# Fitting an antibody to a TonB domain protein

A tryptophan sits on a helix of the TonB domain protein from Acinetobacter baumannii, offering a broad aromatic surface among charged neighbours. This was the site for an antibody Fv whose side chains were swapped by a script, each design building on the running best. All structures and effects here come from a prediction model, and real binding may differ.

Target sequence: MQQSLVEAEKYKQQYQKKIFKIWNVPPSSVGMSASVKVFLSDTGEIEQIIFLDKEDQKFKSSIEKAIWRASPFVLPSNPEVRKQVRKFNIKFTAK

Starting Fv: VH: QVQLQQSGAELVKPGASVKLSCKASGYDFARYYLYWVKQRPGQGLEWIGEILPLLDSINFNEKFKSKATLTVDKSSSTAYMQLSSLTSEDSAVYYCTRHGVNQYWGQGTLVTVSA VL: DIQMTQSPASLSVSVGETVTITCRASENVFNSVAWYQQKQGKSPQLLVYAATRLADGVPSRFSGSGSGTQYSLKINSLQSEDFGSYYCQHFILVPLTFGGGTKLEIK

Numbering is sequential along each chain, and antibody residues are marked VH or VL.

In the starting model, VH R31, Y33, L52, L54 and L55 surrounded that tryptophan, target W68, while VH E50 formed a salt bridge with target R69. The VL loops covered another helical stretch, at target K17, K18, K21 and I22.

## VH Y35E, VH H99K and VL L93E

In terms of predicted binding, these swaps were a step backward from the starting design. VH Y35 had hydrogen-bonded to target R69, but the shorter glutamate found no stable partner, and neither did VH K99. VL E93 gave up the leucine's packing against target K21 and I22. Complementary charge apparently could not replace a close fit.

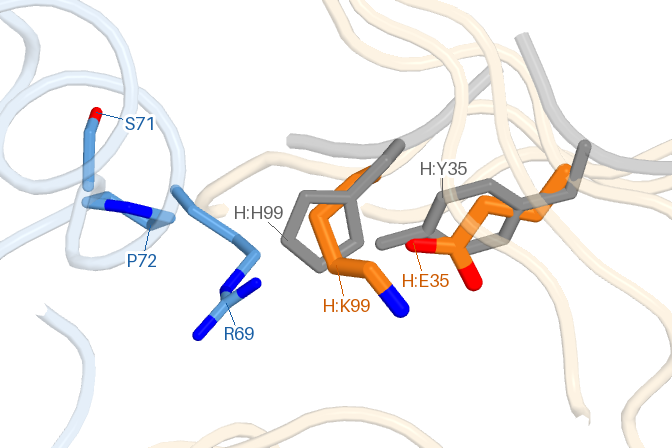
VH H99K and Y35E beside target R69, S71 and P72, with old side chains gray, new ones orange and target residues blue. These views use one predicted model apiece and draw its polar contacts as dashes; the text goes by what most predictions agree on, which may be fewer bonds.

## VH L52E, VL L93E and VL L96T

For binding to the target, this trio was predicted to be very harmful. VH L52 had rested on target W68, VL L93 on K21 and I22, and VL L96 had grazed R69. The model could not place the variant reliably. Making these hydrophobic side chains polar may have raised the cost of shedding water at the interface.

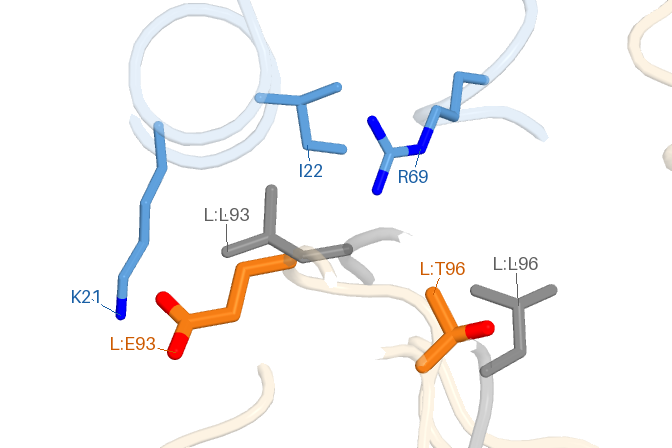
VL L93E and L96T with target K21, I22 and R69.

## VH Y32G, L54F and G100D

With these swaps in place, computed binding was about the same as for the running best. VH G32 lost the tyrosine's hydrogen bond to target E45, and VH D100 put a negative charge near that same glutamate. VH F54 kept contact with target W68 and also reached E64, so gains and losses may have cancelled. The starting design stayed.

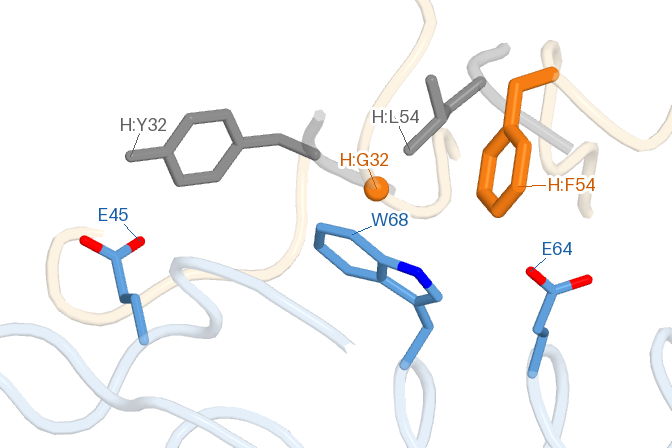
VH L54F and Y32G with target E45, E64 and W68.

## VH L54I

This single swap in CDR-H2 tightened the predicted hold on the target. Both leucine and isoleucine lay against target W68, but isoleucine branches closer to the backbone and may suit the ring better. Elsewhere, VL L96 settled against target R69, while some contacts vanished, including VH Y35's hydrogen bond to R69. The contacts alone did not explain the gain. This became the running best.

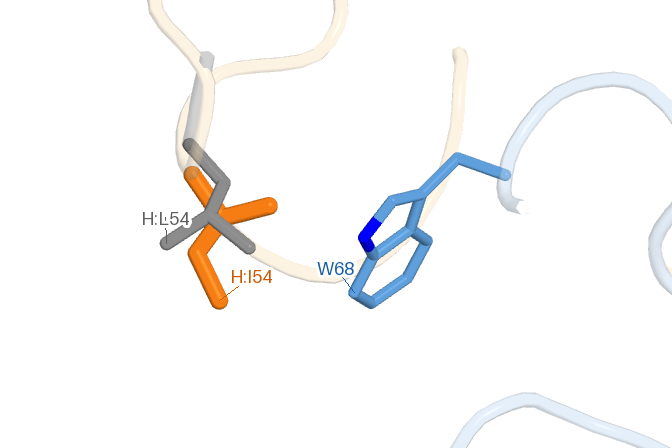
VH L54I beside target W68.

## VL F91G

The binder with VL F91G was expected to match the running best. This CDR-L3 position only brushed target R69, with or without its ring, suggesting that the phenylalanine contributed little. The swap was not kept.

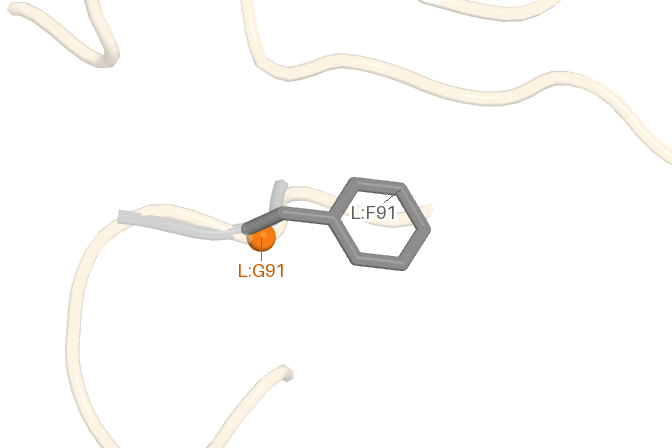
VL F91G, with no target residue near enough to be drawn.

## VH Y35H, VL A50R and VL L93S

These swaps were a large step backward in modelled binding, and the antibody sat differently on the target. VL A50 had been at the edge of target V74, whereas the arginine lay on W68 and hydrogen-bonded to S71. VL position 93 moved from target I22 to S61 and K65, and VH H35 made no lasting contact. The new contacts apparently made a poor substitute for the old arrangement.

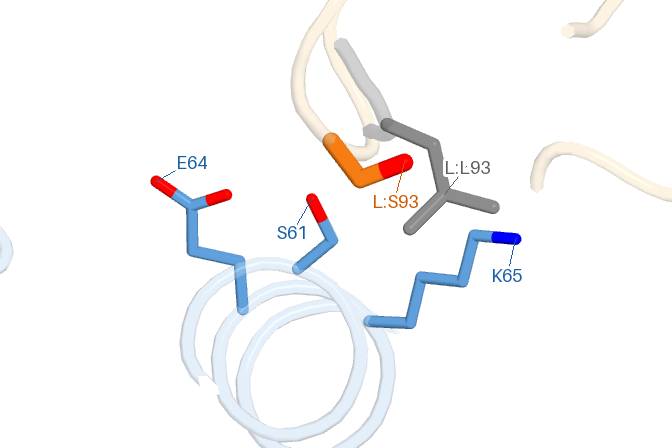
VL L93S with target S61, E64 and K65, the old binder overlaid on the new pose.

## VH I54V, VH G100A and VL S32D

This combination was predicted to harm binding. VL D32 turned a hydrogen bond with target K18 into a salt bridge, the smaller VH V54 still met W68, and VH A100 stayed peripheral. Despite some new contacts, VH Y32 lost its hydrogen bond to target E45 and VL I92 left I22. Such losses may have outweighed the added charge pair.

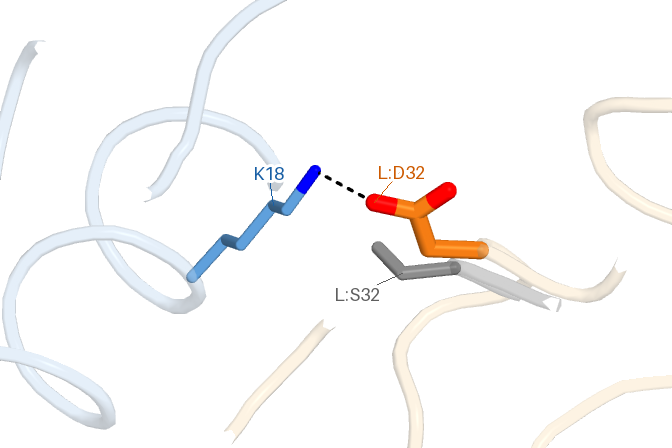
VL S32D beside target K18.

## VH L55Y, VH V101I and VL A50R

With these swaps, expected binding was far weaker than for the running best, and no dependable pose emerged. VH L55 had nestled among target E64, K65 and W68, and VH V101 among T43, E45 and P72. All three replacements were larger, so crowding is plausible, though no single swap can be blamed.

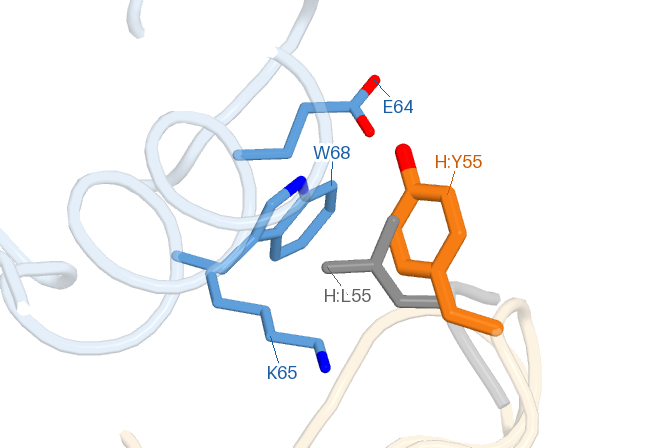
VH L55Y with target E64, K65 and W68, the variant overlaid on the earlier pose.

## VH P53L, VL I92L and VL L93I

Together, these swaps made the computed hold tighter. In CDR-L3, VL L92 kept target K18 and I22 and added K21, while VL I93 kept I22 and also reached K21. Lysine has a long hydrocarbon stem, which the reshaped side chains may have covered better. VH position 53 made no consistent contact before or after, so any effect there was probably indirect. All three were carried forward.

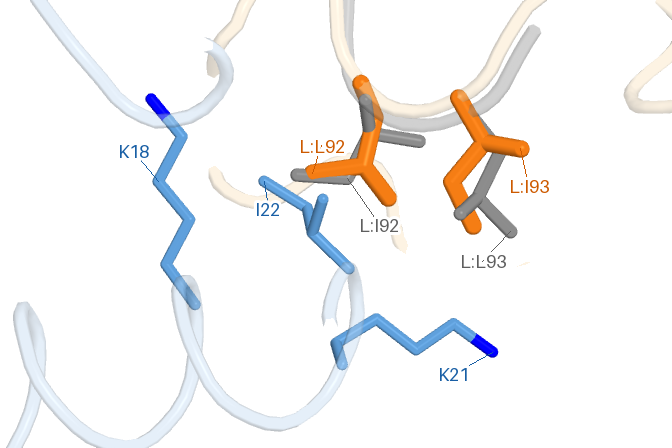
VL I92L and L93I with target K18, K21 and I22.

## VL E27Y, F30W and S32E

This binder was predicted to underperform the running best by a wide margin. VL Y27 lost the salt bridge to target K21, and VL W30 touched only K21, where phenylalanine had also covered K17 and K18. VL E32 gained a salt bridge to target K18, but CDR-L3 lost its packing on the lysines, probably a poor trade.

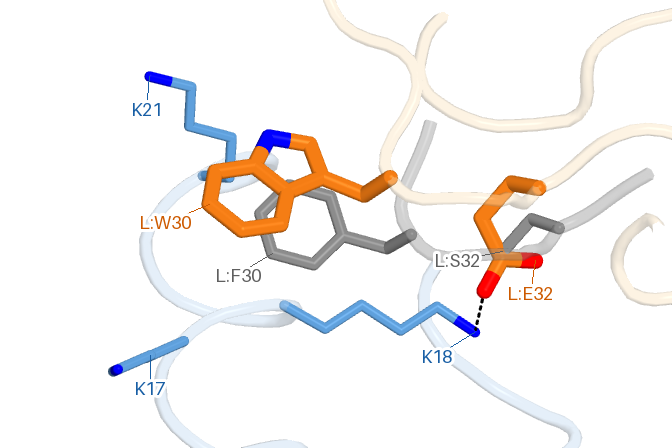
VL F30W and S32E with target K17, K18 and K21.

## VL R53Q

In predicted binding, VL R53Q was neither a gain nor a loss. The CDR-L2 arginine had hydrogen-bonded to the backbone of target L75, and glutamine leaned on V74 instead, seemingly an even exchange. The running best was unchanged.

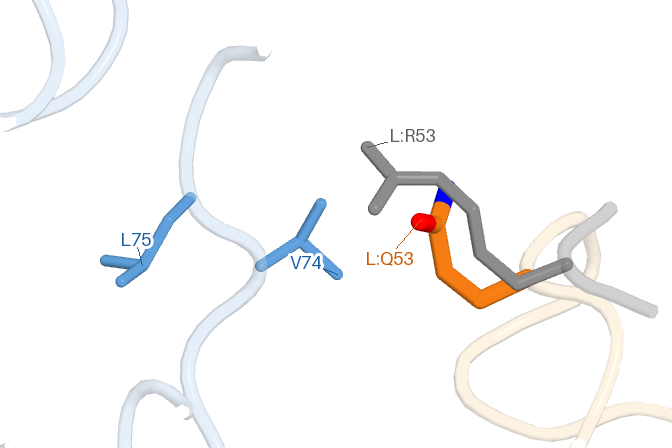
VL R53Q with target V74 and L75.

## VH Y32R, VL E27L and VL F91L

For modelled binding, this set was harmful. VH R32 replaced a hydrogen bond to target E45 with a salt bridge, but VL L27 could not keep the glutamate's salt bridge to K21, and VL L92 also slipped off that lysine. VL position 91 still only skimmed target R69. The looser grip on target K21 is a possible cause.

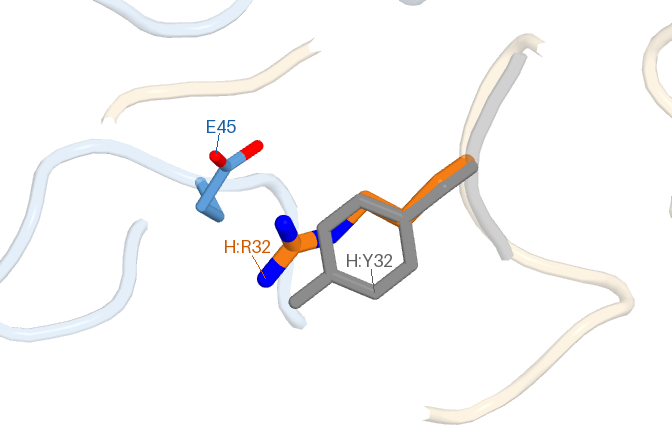
VH Y32R beside target E45.

## VL F30L

With VL F30L in place, predicted binding was about the same. Leucine covered target K17, K18 and K21 as phenylalanine had, suggesting that this CDR-L1 position can work without an aromatic ring. The phenylalanine was retained.

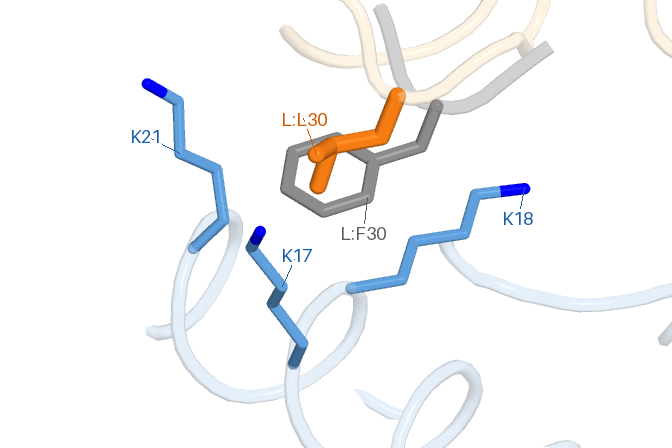
VL F30L with target K17, K18 and K21.

## VH R31S, VH V101I and VL S32L

These swaps left the expected hold far looser, with no trustworthy placement of the antibody. VH R31 had hydrogen-bonded to the backbone of target I46 and E47 while lying against W68, a span serine is too short to cover. Leucine's side chain could not replace VL S32's hydrogen bond to target K18, and VH I101 added bulk near T43, E45 and P72. Any of these could have contributed.

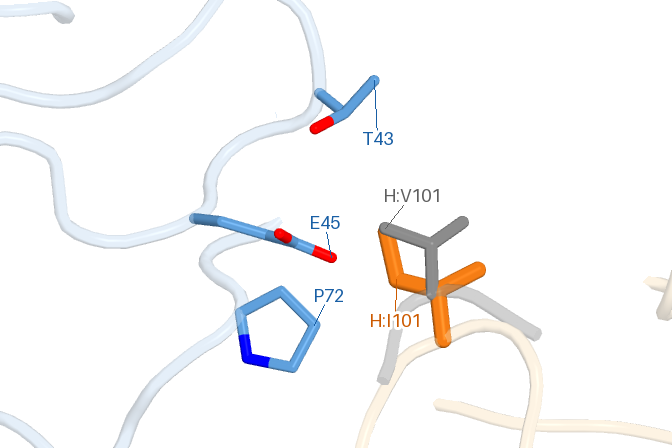
VH V101I with target T43, E45 and P72.

## VH Y32A, VL F91V and VL I93V

In the model, this design underperformed the running best. VH A32 lost the tyrosine's contacts with target E45, and VL V93 kept I22 but no longer reached K21. VL V91 remained marginal. Trimming several side chains may have cost more than VL L96's renewed contact with target R69 returned.

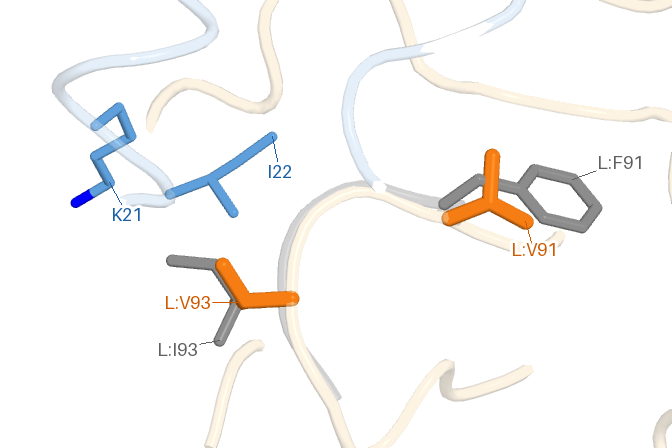
VL I93V and F91V with target K21 and I22.

## VL R53Q, F91G and I93L

In terms of predicted binding, this trio was an improvement. VL Q53 traded target L75's backbone for V74, VL G91 still grazed R69, and the restored VL L93 held I22 but not K21. Elsewhere, VL Y49 gained packing on target P72 and VL L96 on R69, while VH Y32 lost its hold on E45.

The first two swaps had each been neutral alone in earlier designs, so the gain may reflect a subtle resettling of the combination. All three were kept.

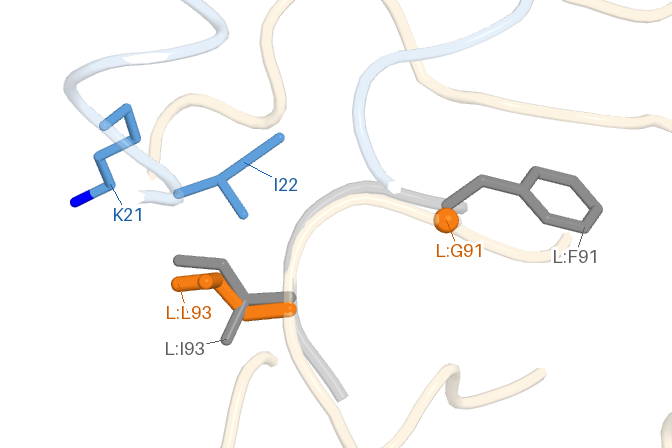
VL I93L and F91G with target K21 and I22.

## VH Y32I, VH Y33L and VL L92K

These swaps were predicted to be very harmful, and the model found no convincing pose. VH Y32 had only a faint contact left, but VH Y33 had lain against target R69. VL L92K put a positive charge where leucine had touched target K18, K21 and I22, making repulsion a plausible contributor. The swaps were dropped.

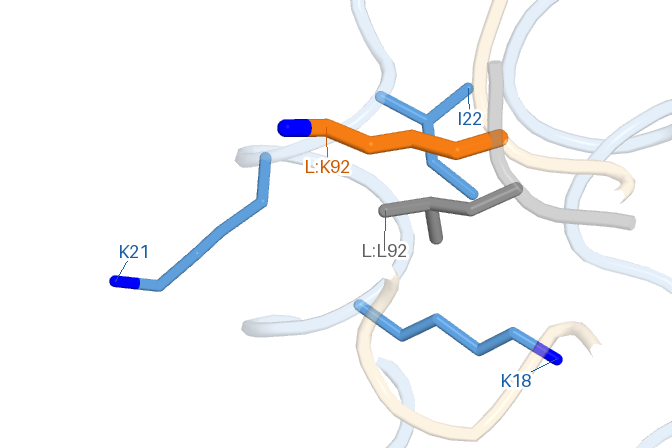
VL L92K with target K18, K21 and I22.

## What this target wants

The best design overall came from the VL R53Q, F91G and I93L step and was predicted to bind far better than the start. Its net changes were VH P53L and L54I, plus VL R53Q, F91G and I92L.

Final Fv: VH: QVQLQQSGAELVKPGASVKLSCKASGYDFARYYLYWVKQRPGQGLEWIGEILLILDSINFNEKFKSKATLTVDKSSSTAYMQLSSLTSEDSAVYYCTRHGVNQYWGQGTLVTVSA VL: DIQMTQSPASLSVSVGETVTITCRASENVFNSVAWYQQKQGKSPQLLVYAATQLADGVPSRFSGSGSGTQYSLKINSLQSEDFGSYYCQHGLLVPLTFGGGTKLEIK

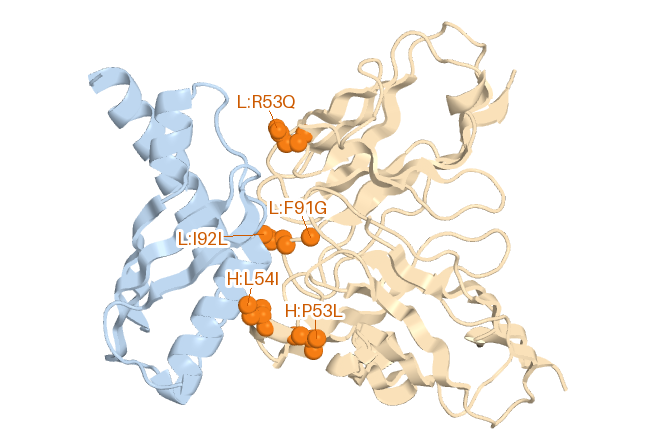
The final complex, with the target pale blue, the binder pale orange and side chains that differ from the start as orange spheres.

The predictions favor aliphatic side chains around target W68: VH L52, I54 and L55. Alongside them, the best model kept VH R31 reaching the target's strand backbone, VH Y33 and the acidic VH E50 at target R69, and a compact VH V101 against target T43, E45 and P72.

On the target's lysine-rich helix, they favor hydrophobic cover from phenylalanine or leucine at VL 30 and leucines at VL 92 and 93, with VL E27 pairing with K21 and VL S32 hydrogen-bonding to K18.

They disfavor designs that put charges at VH 52, VL 92 or VL 93, arginine at VL 50, or extra bulk at VH 101, although those warnings all come from combined swaps. Every design that gained a salt bridge also lost other contacts and was predicted to bind less well, so the models favor protecting the existing fit over adding charge pairs.